How can an antibody cover a surface where aromatic and aliphatic side chains lie among charged ones? It must shield the greasy parts from water without burying charges that have no partner. That is the problem posed by ribosomal silencing factor RsfS from Erysipelotrichaceae.

The target sequence: MNQTLETILKSIDKAKGYNTIVYDFNKFNPFIDYVVITTASNLRQVNALADYIREDLLKEQLPLKHIEGNKESKWVLVDADSVVVHIFEENERSVYALEKLYAGCDRVNF

The starting antibody Fv: VH: QVQLVQSGAEVKKPGASVKVSCKASGYTSILTFAHWVRQAPGQGLEWMGRIITFLGETKYAPRLQDRVTMTRDTSTSTVYMELSSLRSEDTAVYYCARLDLFVYYKFYWGQGTTVTVSS VL: DVVMTQSPLSLPVTLGQPASISCKSSQSLDDSVWGTKLNWFQQRPGQSPRRLIYEASNRDSGVPDRFSGSGSGTDFTLKISRVEAEDVGVYYCMQSVQDPYTFGQGTRLEIK

A model of the two together, with the target as the first chain:
Amino acid sequence: MNQTLETILKSIDKAKGYNTIVYDFNKFNPFIDYVVITTASNLRQVNALADYIREDLLKEQLPLKHIEGNKESKWVLVDADSVVVHIFEENERSVYALEKLYAGCDRVNF
Amino acid sequence: QVQLVQSGAEVKKPGASVKVSCKASGYTSILTFAHWVRQAPGQGLEWMGRIITFLGETKYAPRLQDRVTMTRDTSTSTVYMELSSLRSEDTAVYYCARLDLFVYYKFYWGQGTTVTVSS
Amino acid sequence: DVVMTQSPLSLPVTLGQPASISCKSSQSLDDSVWGTKLNWFQQRPGQSPRRLIYEASNRDSGVPDRFSGSGSGTDFTLKISRVEAEDVGVYYCMQSVQDPYTFGQGTRLEIK
Repeated sequence: MNQTLETILKSIDKAKGYNTIVYDFNKFNPFIDYVVITTASNLRQVNALADYIREDLLKEQLPLKHIEGNKESKWVLVDADSVVVHIFEENERSVYALEKLYAGCDRVNF
Repeated sequence: QVQLVQSGAEVKKPGASVKVSCKASGYTSILTFAHWVRQAPGQGLEWMGRIITFLGETKYAPRLQDRVTMTRDTSTSTVYMELSSLRSEDTAVYYCARLDLFVYYKFYWGQGTTVTVSS
Repeated sequence: DVVMTQSPLSLPVTLGQPASISCKSSQSLDDSVWGTKLNWFQQRPGQSPRRLIYEASNRDSGVPDRFSGSGSGTDFTLKISRVEAEDVGVYYCMQSVQDPYTFGQGTRLEIK
């Protein structure tokens, strides 16, 4: 398993992200291996997920290129180079739409 | 290579509306942010707002929020900005800018659309 | 709104010499989660803007290494180690720490 992905999944678990889905993206892009979608129940938890991922990637000396969003964002993107993470405040319509976007990708069991 | 192509120049009278389009070519439908920025003649840049193209969620600059609407059509990879109740001060070049989160975290700009508001 | 103040507003430079542009914000652009949300853009004459630097110091793809960004908090600098003719244009800083995103007034770089 990709060390970056493994670290991110552990960070998500610690911050209590839920409905987490991992897509294998390798067939669609030579530089992005995985796309991760996870859900937070409120904005505070969105920020906590982003912070845990940032901290844990830095601790492991793994790449973190950018976090798109701000503390008021209901949707946040973490670019960890080979892994892209979508952190999403709970919204049935928005989560459903993201899953449809990636429906053509293989899921990764974890 | 991603290219952003905007709709052509427009001349409008005060009180009218304008709708500018911005189409991405060579683009996957992977999530992007699209921003609109305008530049009045001889002046600097002004951020108008953004849309999360996949979700359709918008955030507008407070100065413009009662007159601006941003929408998208995911099937054509196109975003739109509509500005109503036009004033002469709205004469500007209007740029769309989109973030490619797919490769290299790269930021792309359209060629700009000149909107002239004259009586 | 976060006010972004650039200096100088006009910067004549001799070819091959360094250039330095200052940008100051009315509040800190640092965030422990989101990083430092300061961006630099270049607009060549008659062209659309392009991003040079994001998160204060990271060069965008395809940007020559003679461009570097530095700074934190409220004080930021864009440096060009050796100015080339193609560097003529207007340079803007922009904060994206909070809405609305706001730009500096611009710095016009000219070859003298």

All structures and binding outcomes here are computed predictions, not measurements. Numbering runs sequentially along each chain. Antibody residues are marked VH or VL, and unmarked residues belong to the target. Each trial modifies the current lead, initially the starting design.

## Trial 1

VH Leu55 rests against the target's Trp75, Phe88 and Ser94, while VL Lys37 hydrogen-bonds to the Ile67 backbone. What happens with VH Leu55Trp and VL Lys37Tyr together?

Predicted binding is weaker, so both are dropped. Neither new side chain can be placed reliably, leaving the cause unresolved.

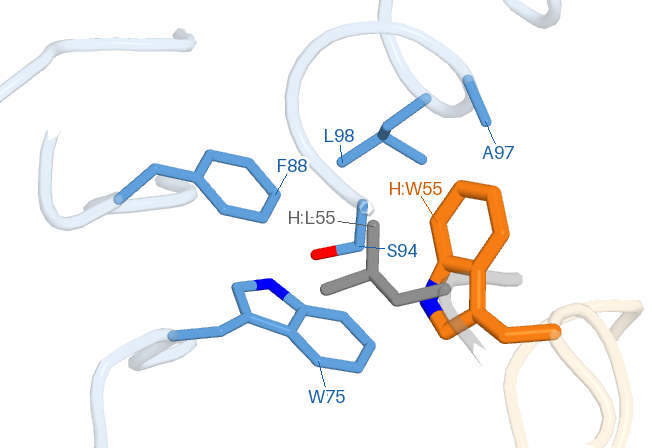
VH Leu55Trp, with the old side chain gray, the new one orange, and target residues including Trp75, Phe88 and Ser94 blue. Throughout, dashed lines are the polar contacts of just the one model drawn; the text follows the consensus of the predictions, so the two can differ.

## Trial 2

VL Trp34 hydrogen-bonds to Asn47 and contacts Ala50, Ile67, Gly69, Asn70, Lys71 and Val76. How does VL Trp34Phe fare?

The modelled interaction gets much stronger, and this variant becomes the current lead. Phenylalanine gives up the hydrogen bond but keeps most of the packing, while VL Ser96 and VL Asp99 gain backbone hydrogen bonds to Asn70 and Glu72. The smaller ring may let the neighboring loop settle closer.

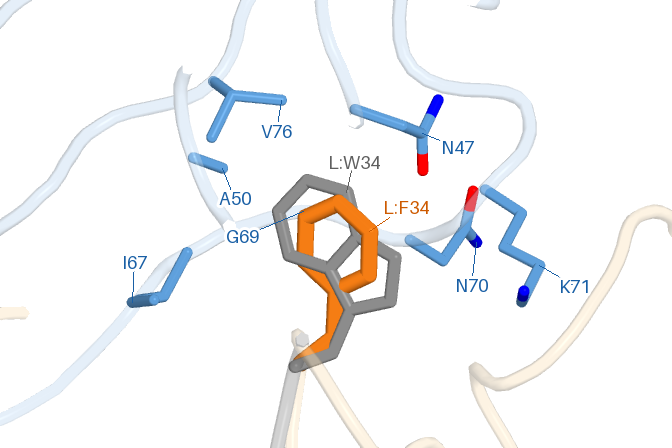
VL Trp34Phe beside the target's Asn47, Ile67, Asn70 and Val76.

## Trial 3

VH Ile52 lies against Trp75. What does a positive charge do here, in VH Ile52Arg?

It brings a predicted loss and is discarded. Arginine forms a salt bridge with Glu92, but the Trp75 contact disappears, along with some neighboring packing. The ion pair probably cannot repay the lost hydrophobic contact.

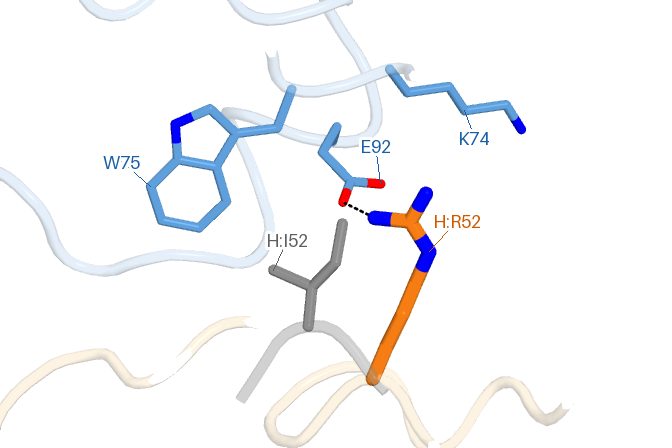
VH Ile52Arg with the target's Lys74, Trp75 and Glu92.

## Trial 4

VH Ile30 touches the target's Leu101. Does VH Ile30Asp matter?

Predicted binding is essentially unchanged, and isoleucine stays. Aspartate finds no stable partner, suggesting that the original contact contributes little.

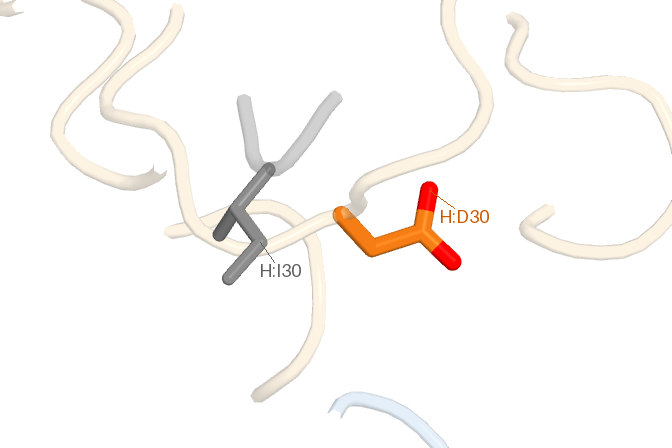
VH Ile30Asp, with the old binder overlaid on the new pose.

## Trial 5

VL Phe34 nestles among Asn47, Ile67, Gly69, Asn70, Lys71 and Val76. What follows from VL Phe34Ile?

The variant is expected to be a weaker binder and is set aside. Isoleucine reaches only Gly69 and Asn70, and nearby hydrogen bonds rearrange. A branched chain apparently cannot cover the surface that a flat ring does.

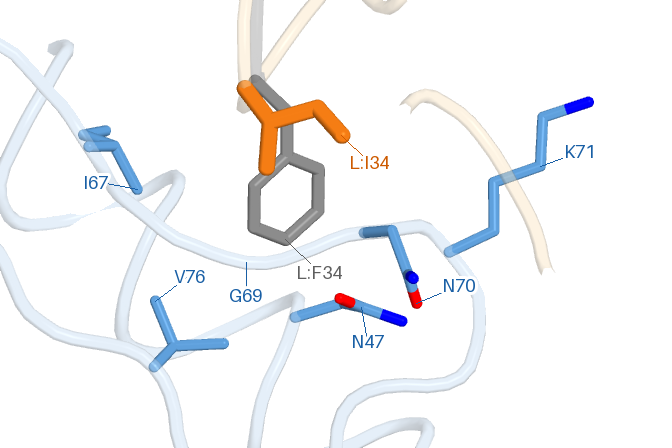
VL Phe34Ile near the target's Ile67, Gly69, Asn70 and Val76.

## Trial 6

VH Tyr104 only grazes Phe31. What does removing its ring through VH Tyr104Ala do?

The predicted effect is neutral, so the current lead stands. Alanine makes no lasting contact and a few contacts elsewhere lapse, but the ring seems dispensable.

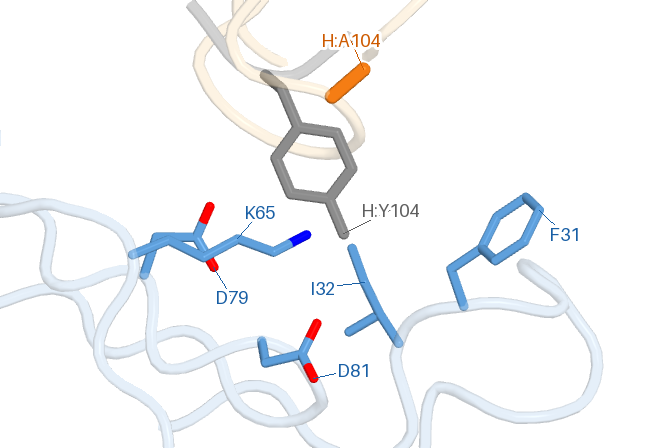
VH Tyr104Ala with the target's Phe31, Ile32 and Asp79.

## Trial 7

VH Tyr105 contacts His66, Glu68 and Leu77, while VL Phe34 covers the patch around Ile67 and Val76. How do VH Tyr105His and VL Phe34Thr perform together?

The predicted loss is large, and neither is kept. Histidine has no steady partner, and threonine touches just Ile67 and Gly69, hydrogen-bonding to the latter's backbone. Reduced packing at both sites is a plausible cause, though their shares cannot be separated.

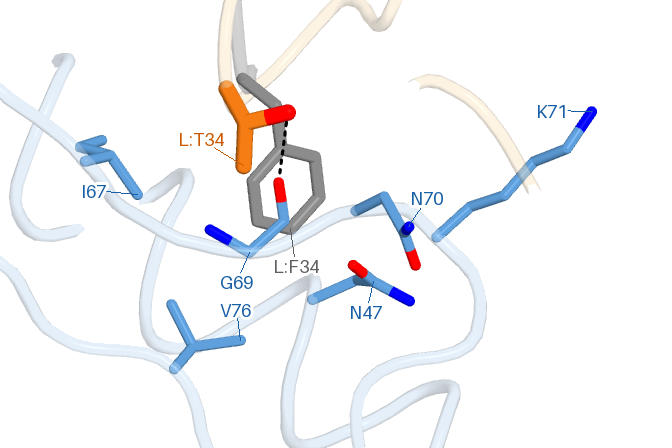
VL Phe34Thr beside the target's Ile67, Gly69 and Val76.

## Trial 8

VL Gln98 brushes Asn70 and Glu72. VL Asp99 makes a backbone hydrogen bond to Glu72, despite their like charges. What comes of VL Gln98His with VL Asp99Glu?

The modelled interaction holds level, and neither is adopted. Histidine loses steady contact and glutamate only skims Asn70. Relief of repulsion might offset the lost contacts.

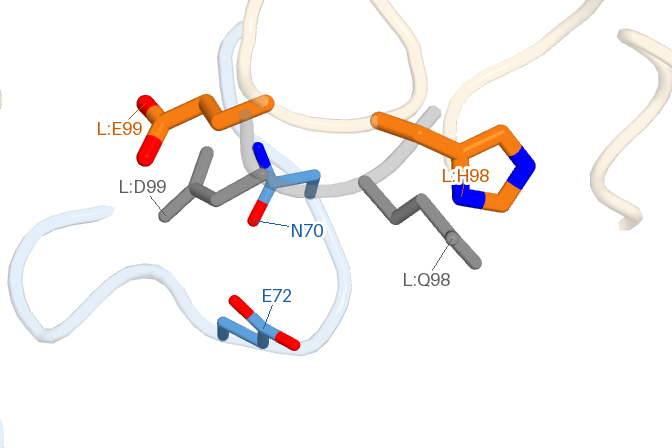
VL Gln98His and VL Asp99Glu with the target's Asn70 and Glu72.

## Trial 9

The framework residue VL Tyr54 leans on His66. How does VL Tyr54Gln compare?

Predicted binding stays about the same, so tyrosine remains. Glutamine still touches His66 and adds a hydrogen bond to it, perhaps an even trade for the ring.

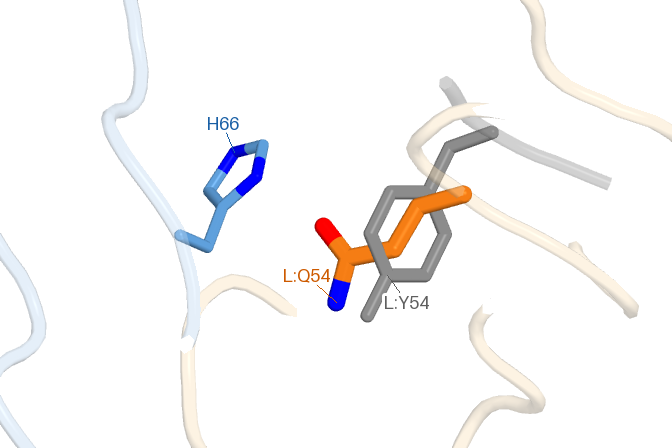
VL Tyr54Gln next to the target's His66.

## Trial 10

VH Phe102 meets the target's Phe25 and Tyr102, and VL Ser32 makes a backbone hydrogen bond to Arg54. What do VH Phe102Lys and VL Ser32Lys bring?

Predicted binding is stronger, and both join the current lead. VH Lys102 contacts Ile32 and Val84, forms a salt bridge with Asp79 and hydrogen-bonds to the Asp81 backbone. VL Lys32 keeps the backbone bond and pairs with Asp51, although it approaches the positive Arg54. Matching these acidic patches may help, but neither mutation can be credited alone.

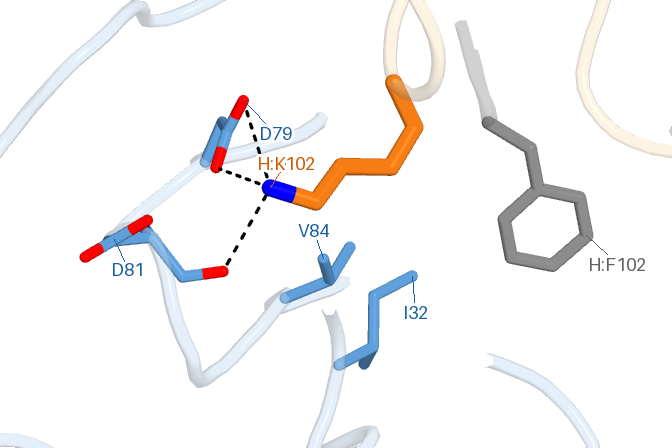
VH Phe102Lys with the target's Ile32, Asp79, Asp81 and Val84, the old binder overlaid on the new pose.

## Trial 11

With those lysines paired to Asp79 and Asp51, what is the effect of VH Lys102Trp plus the reversion VL Lys32Ser?

There is little predicted change, and the lysines stay. Both salt bridges vanish, but tryptophan meets the target's Phe25 and Tyr102, serine retains the Arg54 bond, and VH Glu57 pairs with Lys74. Different sets of contacts seem to serve about equally well.

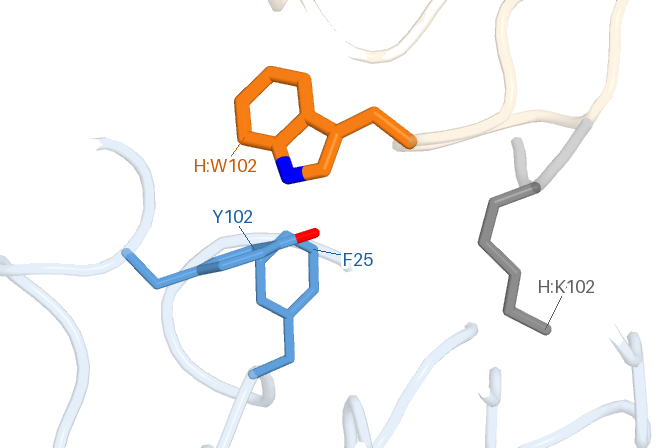
VH Lys102Trp with the target's Phe25 and Tyr102, the old binder overlaid on the new pose.

## Trial 12

VH Phe33 sits against Glu68 and Trp75. What happens when VH Phe33Ile replaces the ring with a branched chain?

The result is a large predicted gain, carried into the current lead. Isoleucine touches the same residues, and VH Tyr105 gains a hydrogen bond to His66. Less bulk may allow a closer fit, though the contacts hardly explain so large an effect.

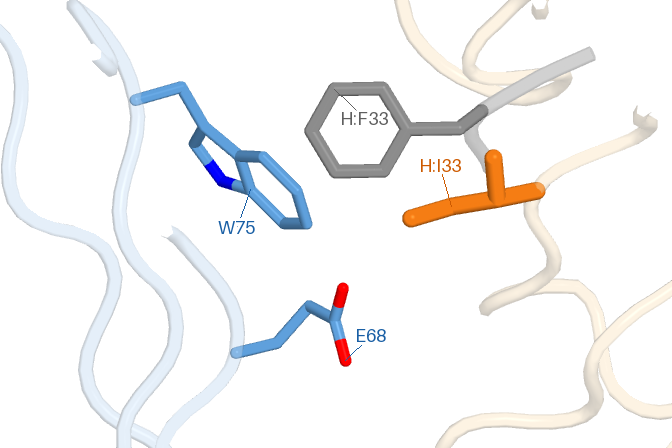
VH Phe33Ile beside the target's Glu68 and Trp75.

## Trial 13

VL Val33 contacts Ala50, Asp51 and Ile67. How does the interface respond to VL Val33Glu?

The modelled interaction gets much weaker, so valine is retained. Glutamate touches Asn47 and Asp51 but leaves Ala50 and Ile67. Repulsion from Asp51 probably compounds the loss of nonpolar packing.

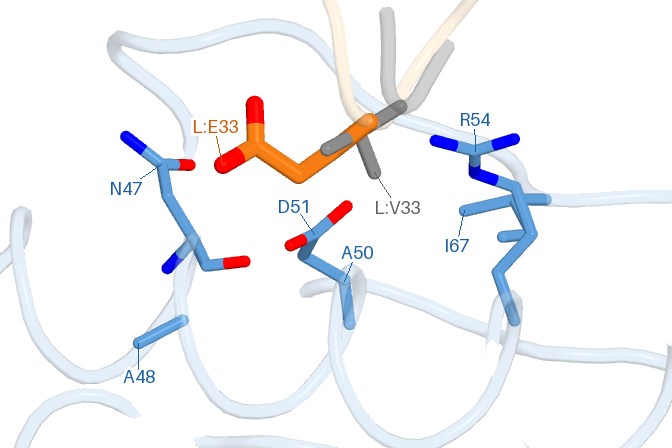
VL Val33Glu among the target's Asn47, Ala50, Asp51 and Ile67.

## Trial 14

VL Phe34 now lies along Ile67 through Asn70 and against Val76. What does the added hydroxyl of VL Phe34Tyr do?

Predicted binding is similar, and phenylalanine stays. Tyrosine preserves most of the packing and hydrogen-bonds to Asn47, suggesting that the six-membered ring matters more than that bond.

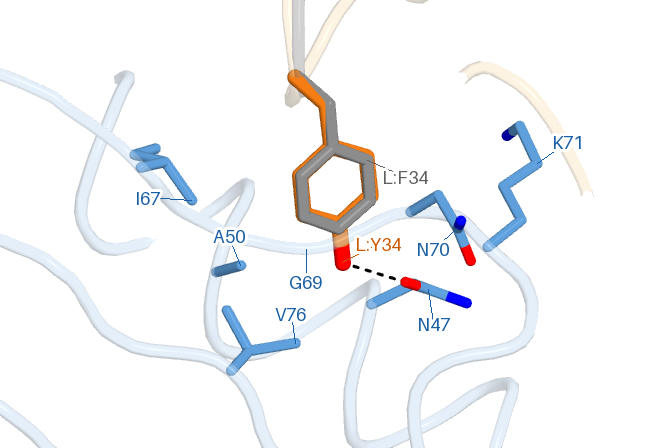
VL Phe34Tyr with the target's Asn47, Ile67, Asn70 and Val76.

## Trial 15

VH Val103 touches Phe31. What does an extra carbon change in VH Val103Ile?

The predicted effect is negligible, and the mutation is left out. Isoleucine meets the same ring and finds no new partner.

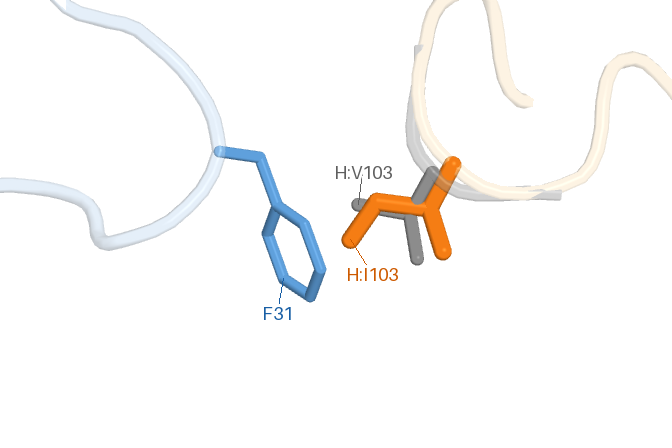
VH Val103Ile next to the target's Phe31.

## Trial 16

VL Asp31 rests against Lys71. How does VL Asp31Tyr turn out?

The modelled interaction is about as strong, so aspartate remains. Tyrosine also touches Lys71. New hydrogen bonds from VL Val97 and VL Gln98 to Lys71 may balance the loss of the salt bridge between VL Lys32 and Asp51.

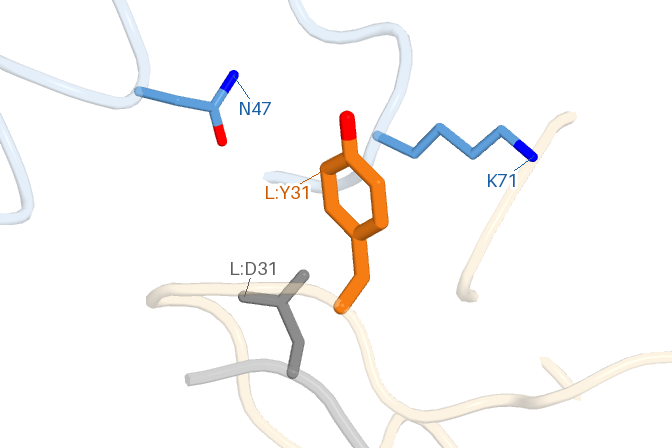
VL Asp31Tyr with the target's Asn47 and Lys71.

## Trial 17

VL Lys32 now pairs with Asp51 and Glu55 while lying against the like-charged Arg54. What results from VL Lys32His?

The variant is expected to bind comparably, and the current lead is kept. Histidine hydrogen-bonds to Asp51 and makes a backbone bond to Arg54, perhaps shedding attraction and repulsion in similar measure.

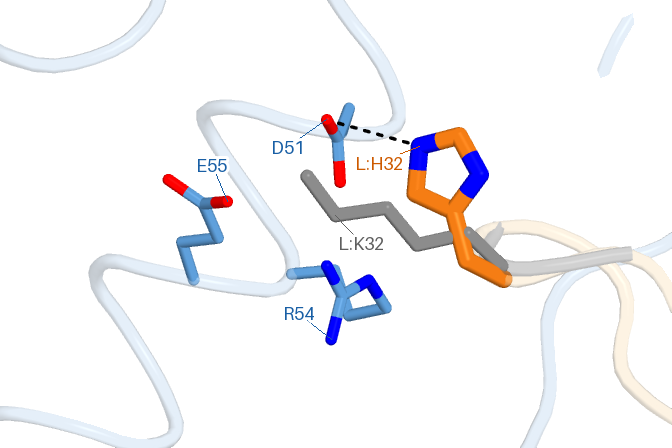
VL Lys32His beside the target's Asp51, Arg54 and Glu55.

## The resulting design

The best design overall carries VH Phe33Ile, VH Phe102Lys, VL Ser32Lys and VL Trp34Phe, and its predicted binding is much stronger than that of the start.

Its sequence: VH: QVQLVQSGAEVKKPGASVKVSCKASGYTSILTIAHWVRQAPGQGLEWMGRIITFLGETKYAPRLQDRVTMTRDTSTSTVYMELSSLRSEDTAVYYCARLDLKVYYKFYWGQGTTVTVSS VL: DVVMTQSPLSLPVTLGQPASISCKSSQSLDDKVFGTKLNWFQQRPGQSPRRLIYEASNRDSGVPDRFSGSGSGTDFTLKISRVEAEDVGVYYCMQSVQDPYTFGQGTRLEIK

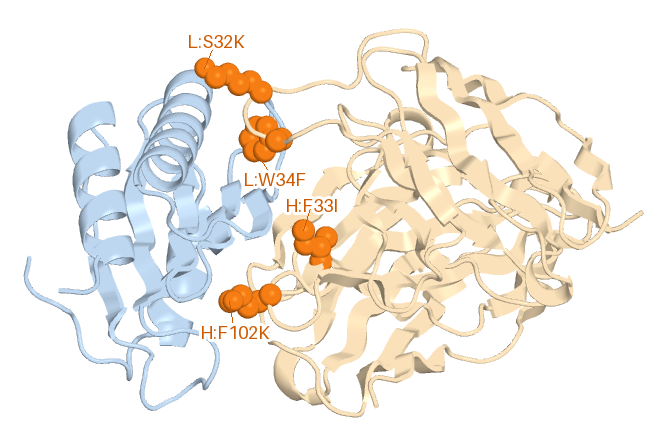
The final complex, with the target pale blue, the binder pale orange, and side chains that differ from the start as orange spheres.

The predictions favor a binder built around two packing sites. At VL position 34, phenylalanine or tyrosine suits the surface around Ile67, Gly69 and Val76 better than tryptophan or isoleucine, with nonpolar VL Val33 alongside. Around Trp75, they favor isoleucine over phenylalanine at VH position 33, within a hydrophobic cluster that includes VH Ile52, VH Phe54 and VH Leu55. VH Tyr105 adds contact with His66.

Lysines at VH position 102 and VL position 32 complement acidic patches, although tryptophan and serine, respectively, do about as well together. VH positions 30, 103 and 104 and VL positions 31, 54, 98 and 99 tolerate the substitutions tried. The predictions argue against placing an acid beside Asp51, removing the ring at VL position 34, or trading the packing against Trp75 for a salt bridge.